A binder for this site faced a mixed chemical problem: covering greasy side chains set among acidic, basic and polar ones, much of it on loops. Burying hydrocarbon is generally favorable, but any charge or hydrogen-bonding group buried with it needs a partner to replace the water it loses. The target was a bacterial cytoplasmic protein, possibly a single domain of it, and the binder was a nanobody.

Target sequence: MVIGACKIVLRIPDSQSLKSKRYIVRKIKDRVRHRFNVSISEVDDQDLWQVTSIGFATVSNDRKIVQSTLDQVVNMVEDMGVGELLDYTIEIL

Starting nanobody: QVQLQESGGGLVQAGGSLRLSCAASGRTDGIKEMAWFRQTPGKEREFVAAIIYSRDLTLYADSVKGRLTISRGNAKNTVSLQMNVLKPDDTAVYYCAAIVGVGGGYAEYWGQGTQVTVSS

Backbone model:
Amino acid sequence: MVIGACKIVLRIPDSQSLKSKRYIVRKIKDRVRHRFNVSISEVDDQDLWQVTSIGFATVSNDRKIVQSTLDQVVNMVEDMGVGELLDYTIEIL
Amino acid sequence: QVQLQESGGGLVQAGGSLRLSCAASGRTDGIKEMAWFRQTPGKEREFVAAIIYSRDLTLYADSVKGRLTISRGNAKNTVSLQMNVLKPDDTAVYYCAAIVGVGGGYAEYWGQGTQVTVSS
């Protein structure tokens, strides 16, 4: 069993309130969940106007499948154009 | 509760400088982030700059980067906005804001705003 986890840190420059940031985070979560079999949530920075930390995880029997899924989610989030990717980390267990 | 009081607004010529100050009072030990926003009539409120205490981080809107500097004031509960090379487009009401941890969540607090007018 292979478990992969990723945390991304995004700056959301168009966010002018915590409410509008939460709406953008929900759009990201919904889009990712529709295309990928991952568990996804805002895992930190709920109290910041223009920064969010989003974590997601997946499981498979193949490390390459796990790595590919995590990479594809990161690419999808970047392609959405709703924020600037400040950092991300991947951990394969 | 937290009260925020801005000062330092006024009229200044283009290319000039101005220093805004914001003092927080009340229950200030729960402040997570302090920021400056600005608004012109008929437009949405716009983020300017923030100090994020939990990440020891400052952020700036692209439109003000390199010209405006947010910093802590001498008093612990004070932040300031040094505004240099001011342009007419910087004319707005500037609001100080804070995010505070309260009873299992977070609350936003806002000052009444201070007018900055940049003449050509």
């Amino acid at each position: 069993m292979v478990i992969g986890a990723c945390k991304i840190v995004l700056r959301i420059p168009d966010s002018q309130s915590l409410k509008s940031k939460r709406y953008i985070v929900r759009k990201i979560k919904d889009r990712v969940r529709h295309r990928f079999n991952v568990s996804i949530s805002e895992v930190d920075d709920q109290d910041l106007w223009q920064v969010t930390s989003i974590g997601f995880a997946t499981v498979s029997n193949d490390r390459k499948i796990v790595q590919s899924t995590l990479d594809q989610v990161v690419n999808m989030v970047e392609d959405m154009g709703v924020g600037e990717l400040l950092d991300y980390t991947i951990e394969i267990l | 509760q937290v009260q925020l009081q801005e000062s330092g607004g006024g009229l200044v010529q283009a290319g000039g400088s101005l220093r805004l100050s914001c003092a927080a009072s009340g229950r200030t030990d729960g402040i997570k982030e302090m920021a400056w926003f600005r608004q012109t009539p008929g437009k949405e409120r716009e983020f300017v700059a923030a100090i994020i205490y939990s990440r020891d981080l400052t952020l700036y809107a692209d439109s003000v980067k390199g010209r405006l500097t947010i910093s802590r004031g001498n008093a612990k509960n004070t932040v300031s906005l040094q505004m240099n090379v001011l342009k007419p487009d910087d004319t707005a009401v500037y609001y100080c804001a804070a995010i505070v941890g309260v009873g299992g969540g977070y609350a936003e607090y806002w000052g009444q705003g201070t007018q900055v007018t940049v003449s050509s």

All structures and effects on binding came from computational prediction, and none was measured. Each design was compared with the best one so far, called the reference, which at first was the starting nanobody. Residues are numbered sequentially along each chain, without an antibody numbering scheme.

## Arginine at 106

Arginine in place of Tyr106, in the binder's CDR3, was predicted to be strongly deleterious. The tyrosine had rested against the target's Asp47. A positive charge might seem a natural partner for that acid, but the design had no reliable binding pose, which left the cause unclear.

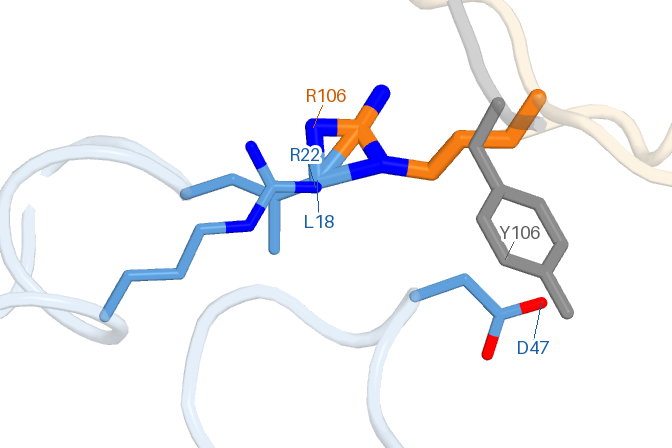
Arginine (orange) in place of Tyr106 (gray), with the target's Leu18, Arg22 and Asp47 in blue. In every panel, a dashed line is a polar contact in that particular model; some don't hold up in repeat predictions, and the text doesn't count them.

## Aspartate at 108

Aspartate in place of Glu108, also in CDR3, was predicted to be strongly deleterious. The glutamate had lain against the target's Leu18 and Trp49, hydrogen bonding to the Leu18 backbone and to Trp49. No dependable pose emerged for the variant. Aspartate keeps the charge but is one carbon shorter, so reach may have mattered.

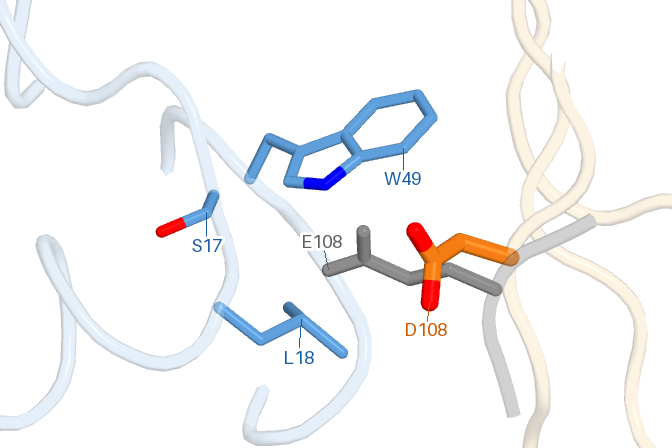
Aspartate in place of Glu108, with the target's Ser17, Leu18 and Trp49.

## Serine at 108

With serine in place of Glu108, the predicted effect was again strongly deleterious, and the binder could not be placed with confidence. Serine can form hydrogen bonds, but it is uncharged and shorter still. Both replacements may have fallen short of the target's Leu18 and Trp49.

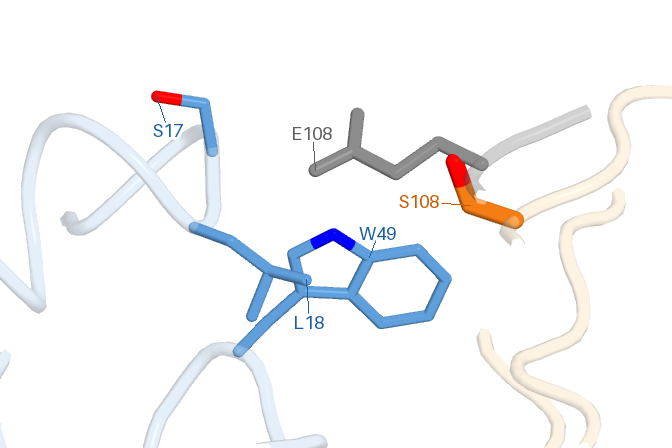
Serine in place of Glu108, beside the target's Ser17, Leu18 and Trp49.

## Isoleucine at 98

Isoleucine in place of Ala98 in CDR3 was predicted to be neutral and was not kept. Either side chain only grazed the target's Trp49, so the extra hydrocarbon apparently found little to cover. Elsewhere, the binder's Leu59 gained contact with target Gln50, while its Glu33 lost contact with target Leu48.

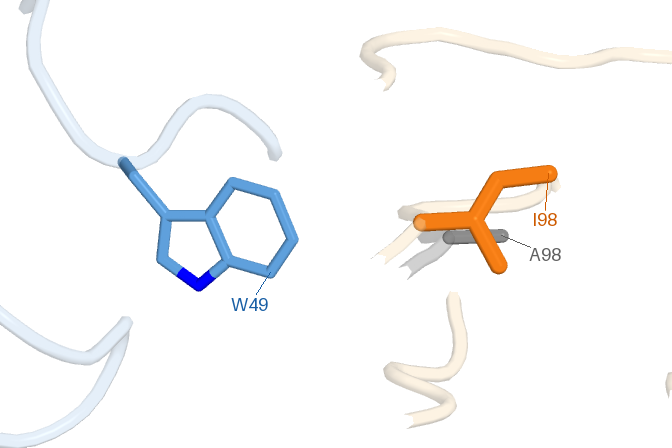
Isoleucine in place of Ala98, with the target's Trp49.

## Valine at 59

In CDR2, valine in place of Leu59 was predicted to be deleterious. The leucine had only brushed the target's Val51, yet the variant gave no trustworthy pose. So faint a contact did not explain the loss.

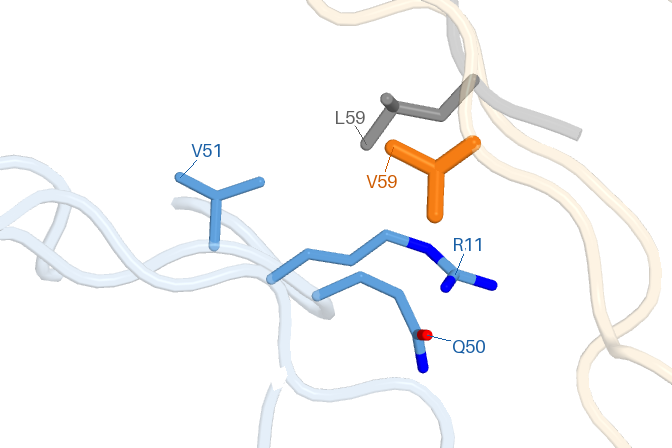
Valine in place of Leu59, with the target's Arg11, Gln50 and Val51.

## Tyrosine at 55

Tyrosine in place of Arg55 in CDR2 came out neutral in the prediction, and the reference stayed. Arginine had formed a salt bridge with the target's Asp45 and a hydrogen bond to Ser53. Tyrosine hydrogen bonded to both and laid its ring against target Val9, Asp45, Leu48 and Val51.

The binder's Ile52 and Leu59 also gained packing, but its Glu33 lost target Leu48 and its Glu108 lost target Leu18. The added packing may have roughly offset these losses and the missing salt bridge.

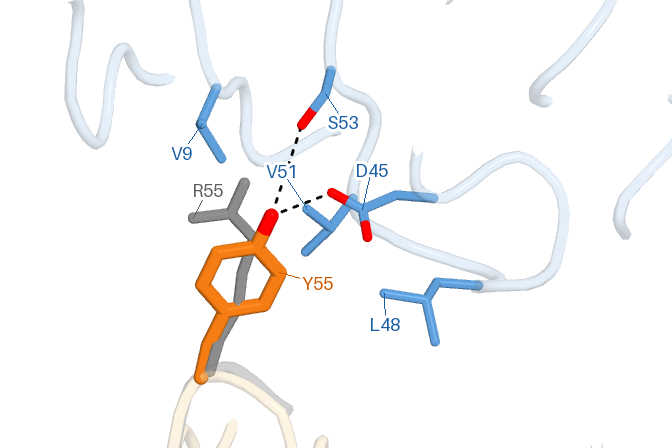
Tyrosine in place of Arg55, with the old binder laid onto the new pose and the target's Val9, Asp45, Leu48, Val51 and Ser53 drawn.

## Valine at 35

Valine in place of Ala35 in CDR1 was predicted to be deleterious. The alanine's methyl group had sat against the target's Trp49. The variant's pose was uncertain, but a branched side chain may have crowded the large indole ring.

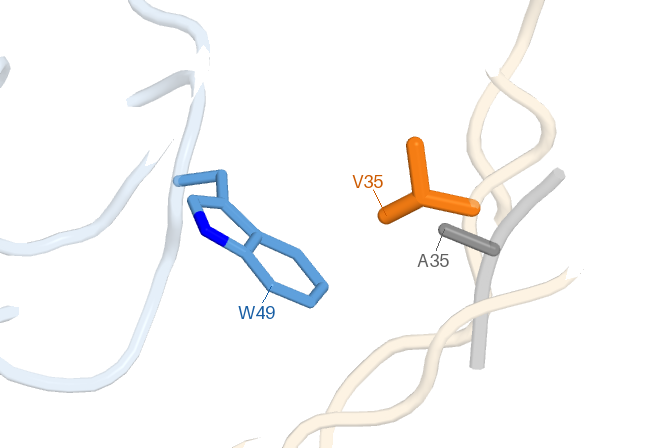
Valine in place of Ala35, next to the target's Trp49.

## Alanine at 101

Alanine in place of Gly101 in CDR3 was predicted to be beneficial, and this design became the reference. Neither residue touched the target consistently. The binder's Phe37 lost contact with target Gln16, and its Glu108 lost the hydrogen bond to the target's Leu18 backbone, so the contacts did not account for the gain. Alanine allows fewer backbone conformations than glycine and might have steadied the loop.

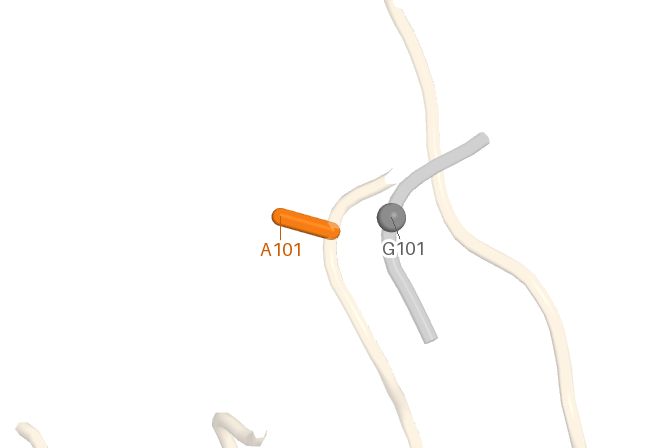
Alanine in place of Gly101, with no target residue close enough to be drawn.

## Tyrosine at 33

Tyrosine in place of Glu33 in CDR1 was predicted to be strongly deleterious. Glutamate had fitted against the target's Leu48 and Trp49 while hydrogen bonding to the Trp49 backbone. The variant yielded no reliable pose. A ring might suit such greasy neighbors, but it probably could not reproduce that backbone bond in the same space.

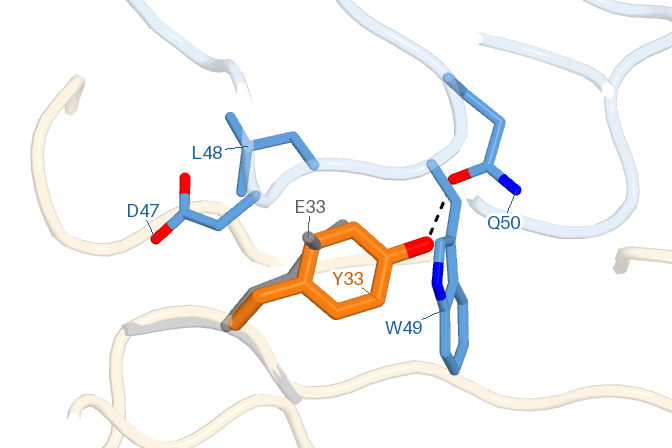
Tyrosine in place of Glu33, with the target's Asp47, Leu48, Trp49 and Gln50.

## Histidine at 55

The prediction for histidine in place of Arg55 was deleterious. In the reference, arginine kept its salt bridge to target Asp45 and its hydrogen bond to Ser53, despite the like charge of the target's Lys7 nearby. The histidine design could not be positioned reliably. Shorter and mostly uncharged, histidine may have supplied neither arginine's ion pair nor tyrosine's reach and broad packing.

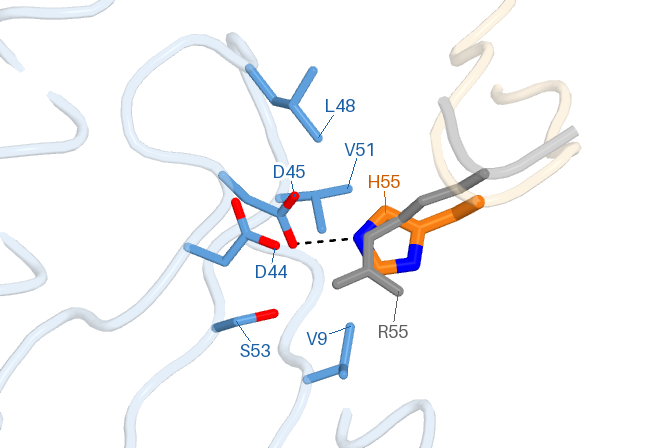
Histidine in place of Arg55, with the target's Val9, Asp44, Asp45, Leu48, Val51 and Ser53.

## Leucine at 99

Leucine in place of Ile99 in CDR3 was predicted to be strongly deleterious. Isoleucine had nestled among the target's Leu18, Asp47 and Trp49, whereas the leucine design found no convincing pose. The two residues are isomers that branch at different carbons, which suggested that shape mattered here beyond greasiness alone.

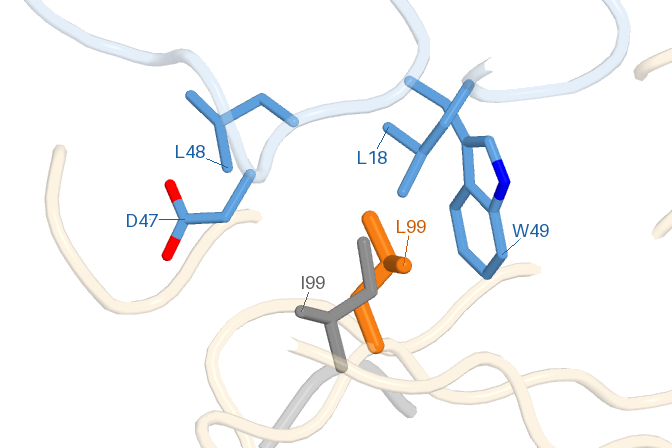
Leucine in place of Ile99, among the target's Leu18, Asp47, Leu48 and Trp49.

## Phenylalanine at 33

For phenylalanine in place of Glu33, the predicted effect was strongly deleterious, with no dependable pose. Phenylalanine offers hydrophobic surface, but its side chain cannot replace glutamate's hydrogen bond to the target's Trp49 backbone. As with tyrosine, the lost bond, the added bulk or both could have been responsible.

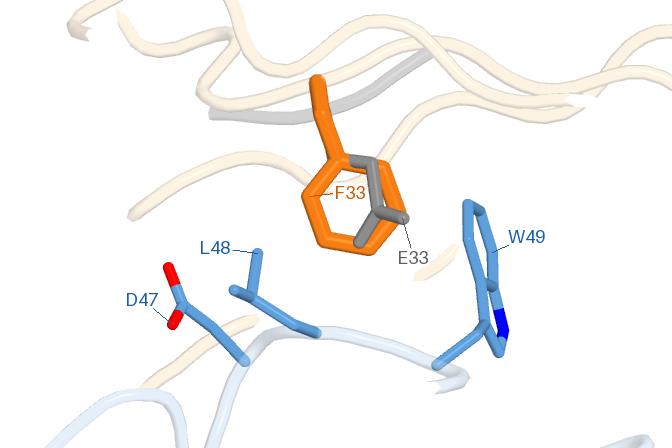
Phenylalanine in place of Glu33, with the variant laid onto the earlier design's pose and the target's Asp47, Leu48 and Trp49 drawn.

## Glycine at 35

Glycine in place of Ala35 was predicted to be beneficial, and it joined Ala101 in the reference. Without the methyl group, position 35 hardly touched the target's Trp49, but the binder's Ala50 now met that residue and its Ile52 reached target Val51. The binder's Glu108 gave up its packing against target Leu18 and Trp49.

Glycine thus fared better than alanine, and valine had fared worse. A plausible reading was that extra room let the tryptophan settle more comfortably against the nanobody.

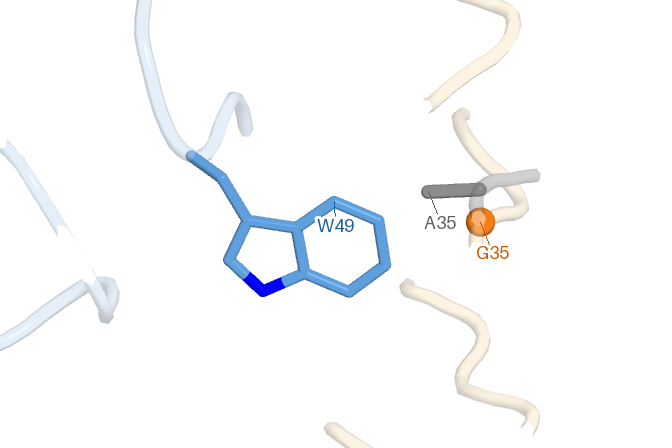
Glycine in place of Ala35, next to the target's Trp49.

## Glycine at 106

Glycine in place of Tyr106 was predicted to be neutral and was not carried forward. By now the tyrosine lay against the target's Leu18, Gln46 and Asp47 and hydrogen bonded to Arg22, whereas glycine merely skimmed Leu18 and Asp47. New packing of binder Ile99 on target Leu48, and of binder Glu108 on target Leu18, may have compensated.

The ring therefore looked dispensable in this reference. The earlier result with arginine may have reflected what arginine introduced, although that change was made in a different background.

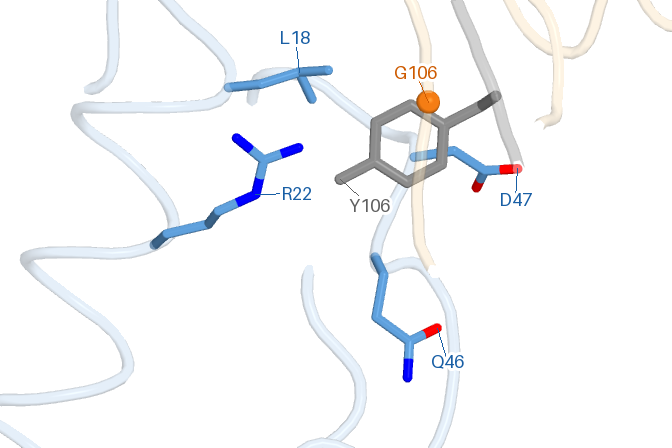
Glycine in place of Tyr106, with the target's Leu18, Arg22, Gln46 and Asp47.

## Serine at 107

Serine in place of Ala107 in CDR3 had a neutral predicted effect, so alanine stayed. Neither made a persistent contact with the target, which presumably left the new hydroxyl with little to contribute. Elsewhere, the binder's Ile52 lost touch with target Val51.

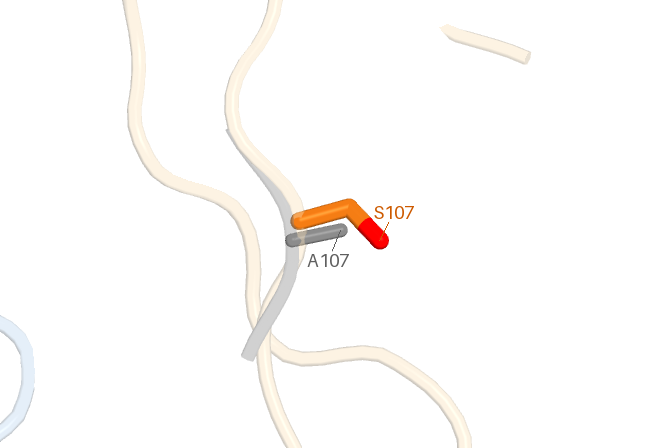
Serine in place of Ala107, with no target residue near enough to be shown.

## Phenylalanine at 52

Phenylalanine in place of Ile52 in CDR2 was predicted to be deleterious. Isoleucine had covered the target's Leu48 and Val51, while the ring lay against Leu48 and the charged Asp47, a poorer partner for hydrocarbon.

The binder's Arg55 lost its hydrogen bond to target Ser53, and its Tyr106 lost target Leu18 and Arg22. Binder Phe37 and Glu108 gained contacts along the target's Gln16 to Leu18 stretch, but the bulkier residue seemed to have shifted the interface at a net cost.

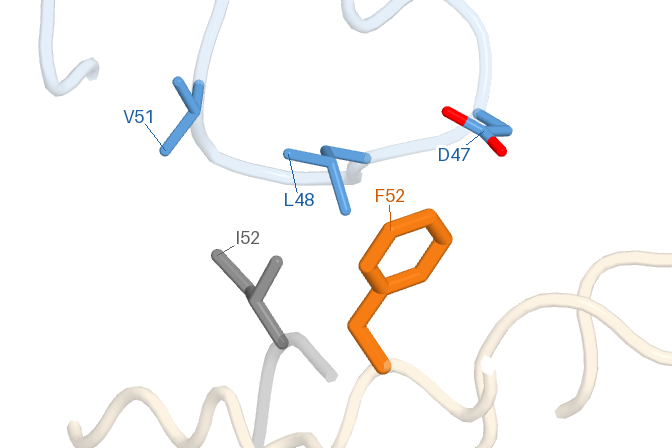
Phenylalanine in place of Ile52, with the target's Asp47, Leu48 and Val51.

## Valine at 52

Valine in place of Ile52 was predicted to be beneficial, giving a new reference that also carried Gly35 and Ala101. Valine held on to the target's Leu48 and let go of Val51. The binder's Arg55 now packed against target Asp45, though it also came near the positive charge of target Lys7. Given the phenylalanine result, a smaller branched residue may have let CDR2 seat itself better.

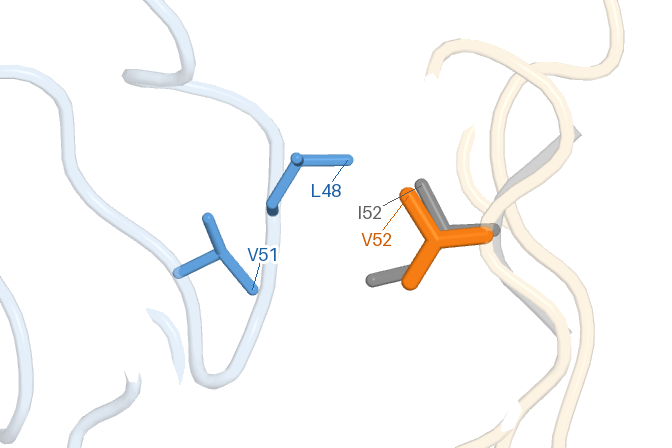
Valine in place of Ile52, with the target's Leu48 and Val51.

## Lysine at 33

Lysine in place of Glu33 was predicted to be strongly deleterious, and no reliable pose was found. Lysine has a hydrocarbon stem that could in principle lie along the target's Leu48 and Trp49, but its charged tip cannot accept a hydrogen bond from the Trp49 backbone. With a flexible chain faring as poorly as the rings, the carboxylate itself looked important.

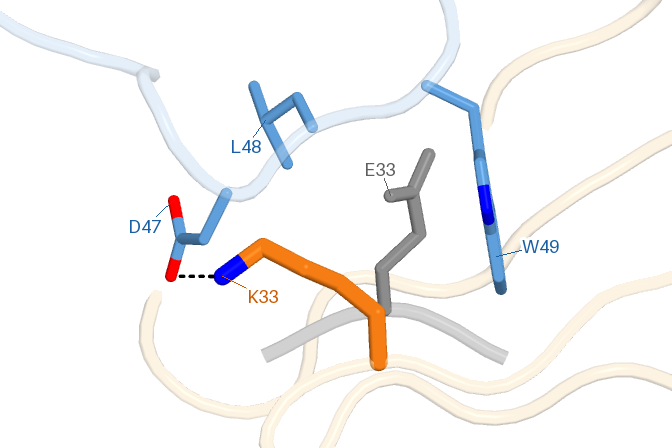
Lysine in place of Glu33, with the target's Asp47, Leu48 and Trp49.

## The resulting nanobody

The best design combined glycine in place of Ala35, valine in place of Ile52 and alanine in place of Gly101. Together these changes were predicted to be strongly beneficial relative to the start, although confidence in the modelled interface was only moderate.

Final sequence: QVQLQESGGGLVQAGGSLRLSCAASGRTDGIKEMGWFRQTPGKEREFVAAIVYSRDLTLYADSVKGRLTISRGNAKNTVSLQMNVLKPDDTAVYYCAAIVAVGGGYAEYWGQGTQVTVSS

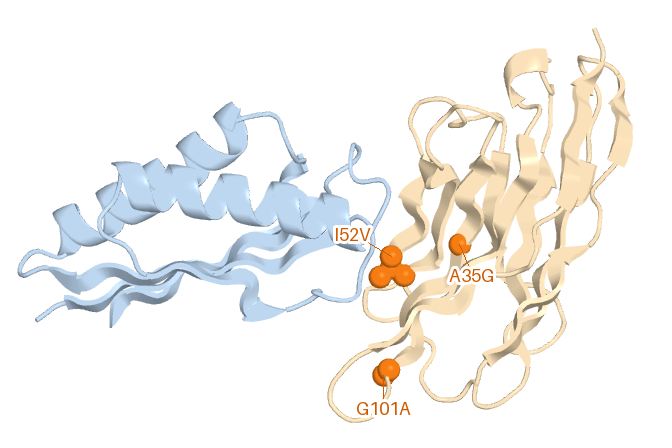
The whole final complex, with the target in pale blue, the binder in pale orange and the side chains that differ from the start as orange spheres.

## What this target wants

The predictions favored a binder built around the target's loop from Asp45 to Gln50, especially Trp49. In the final model, the binder's Phe37, Ala50, Ala97 and Ile99 packed around that tryptophan, while Glu33 hydrogen bonded to its backbone and Glu108 also hydrogen bonded to the residue. Glutamate at 33 and 108 and isoleucine at 99 were strongly preferred over every replacement tried, including the conservative ones.

Nearby, the predictions favored small side chains: glycine at binder position 35 beside target Trp49, and valine at 52 against target Leu48. Position 55 suited a long residue able to bond with the target's Asp45 and Ser53, either arginine or tyrosine. Leucine, which ended up against target Arg11, was preferred to valine at 59, and alanine was preferred to glycine at 101 without any steady target contact. The binder's Lys32 formed a salt bridge with target Asp47, and its Phe47 and Tyr60 made backbone hydrogen bonds to target Gln16 and Arg11 respectively, but these positions were never varied.

The predictions argued against added bulk at 35 or 52, rings or lysine at 33, shorter residues at 108, leucine at 99 and histidine at 55. At 106 they tolerated the loss of the side chain but disfavored arginine. Overall, they favored leaving the target's tryptophan room while keeping its hydrogen-bonding partners within reach.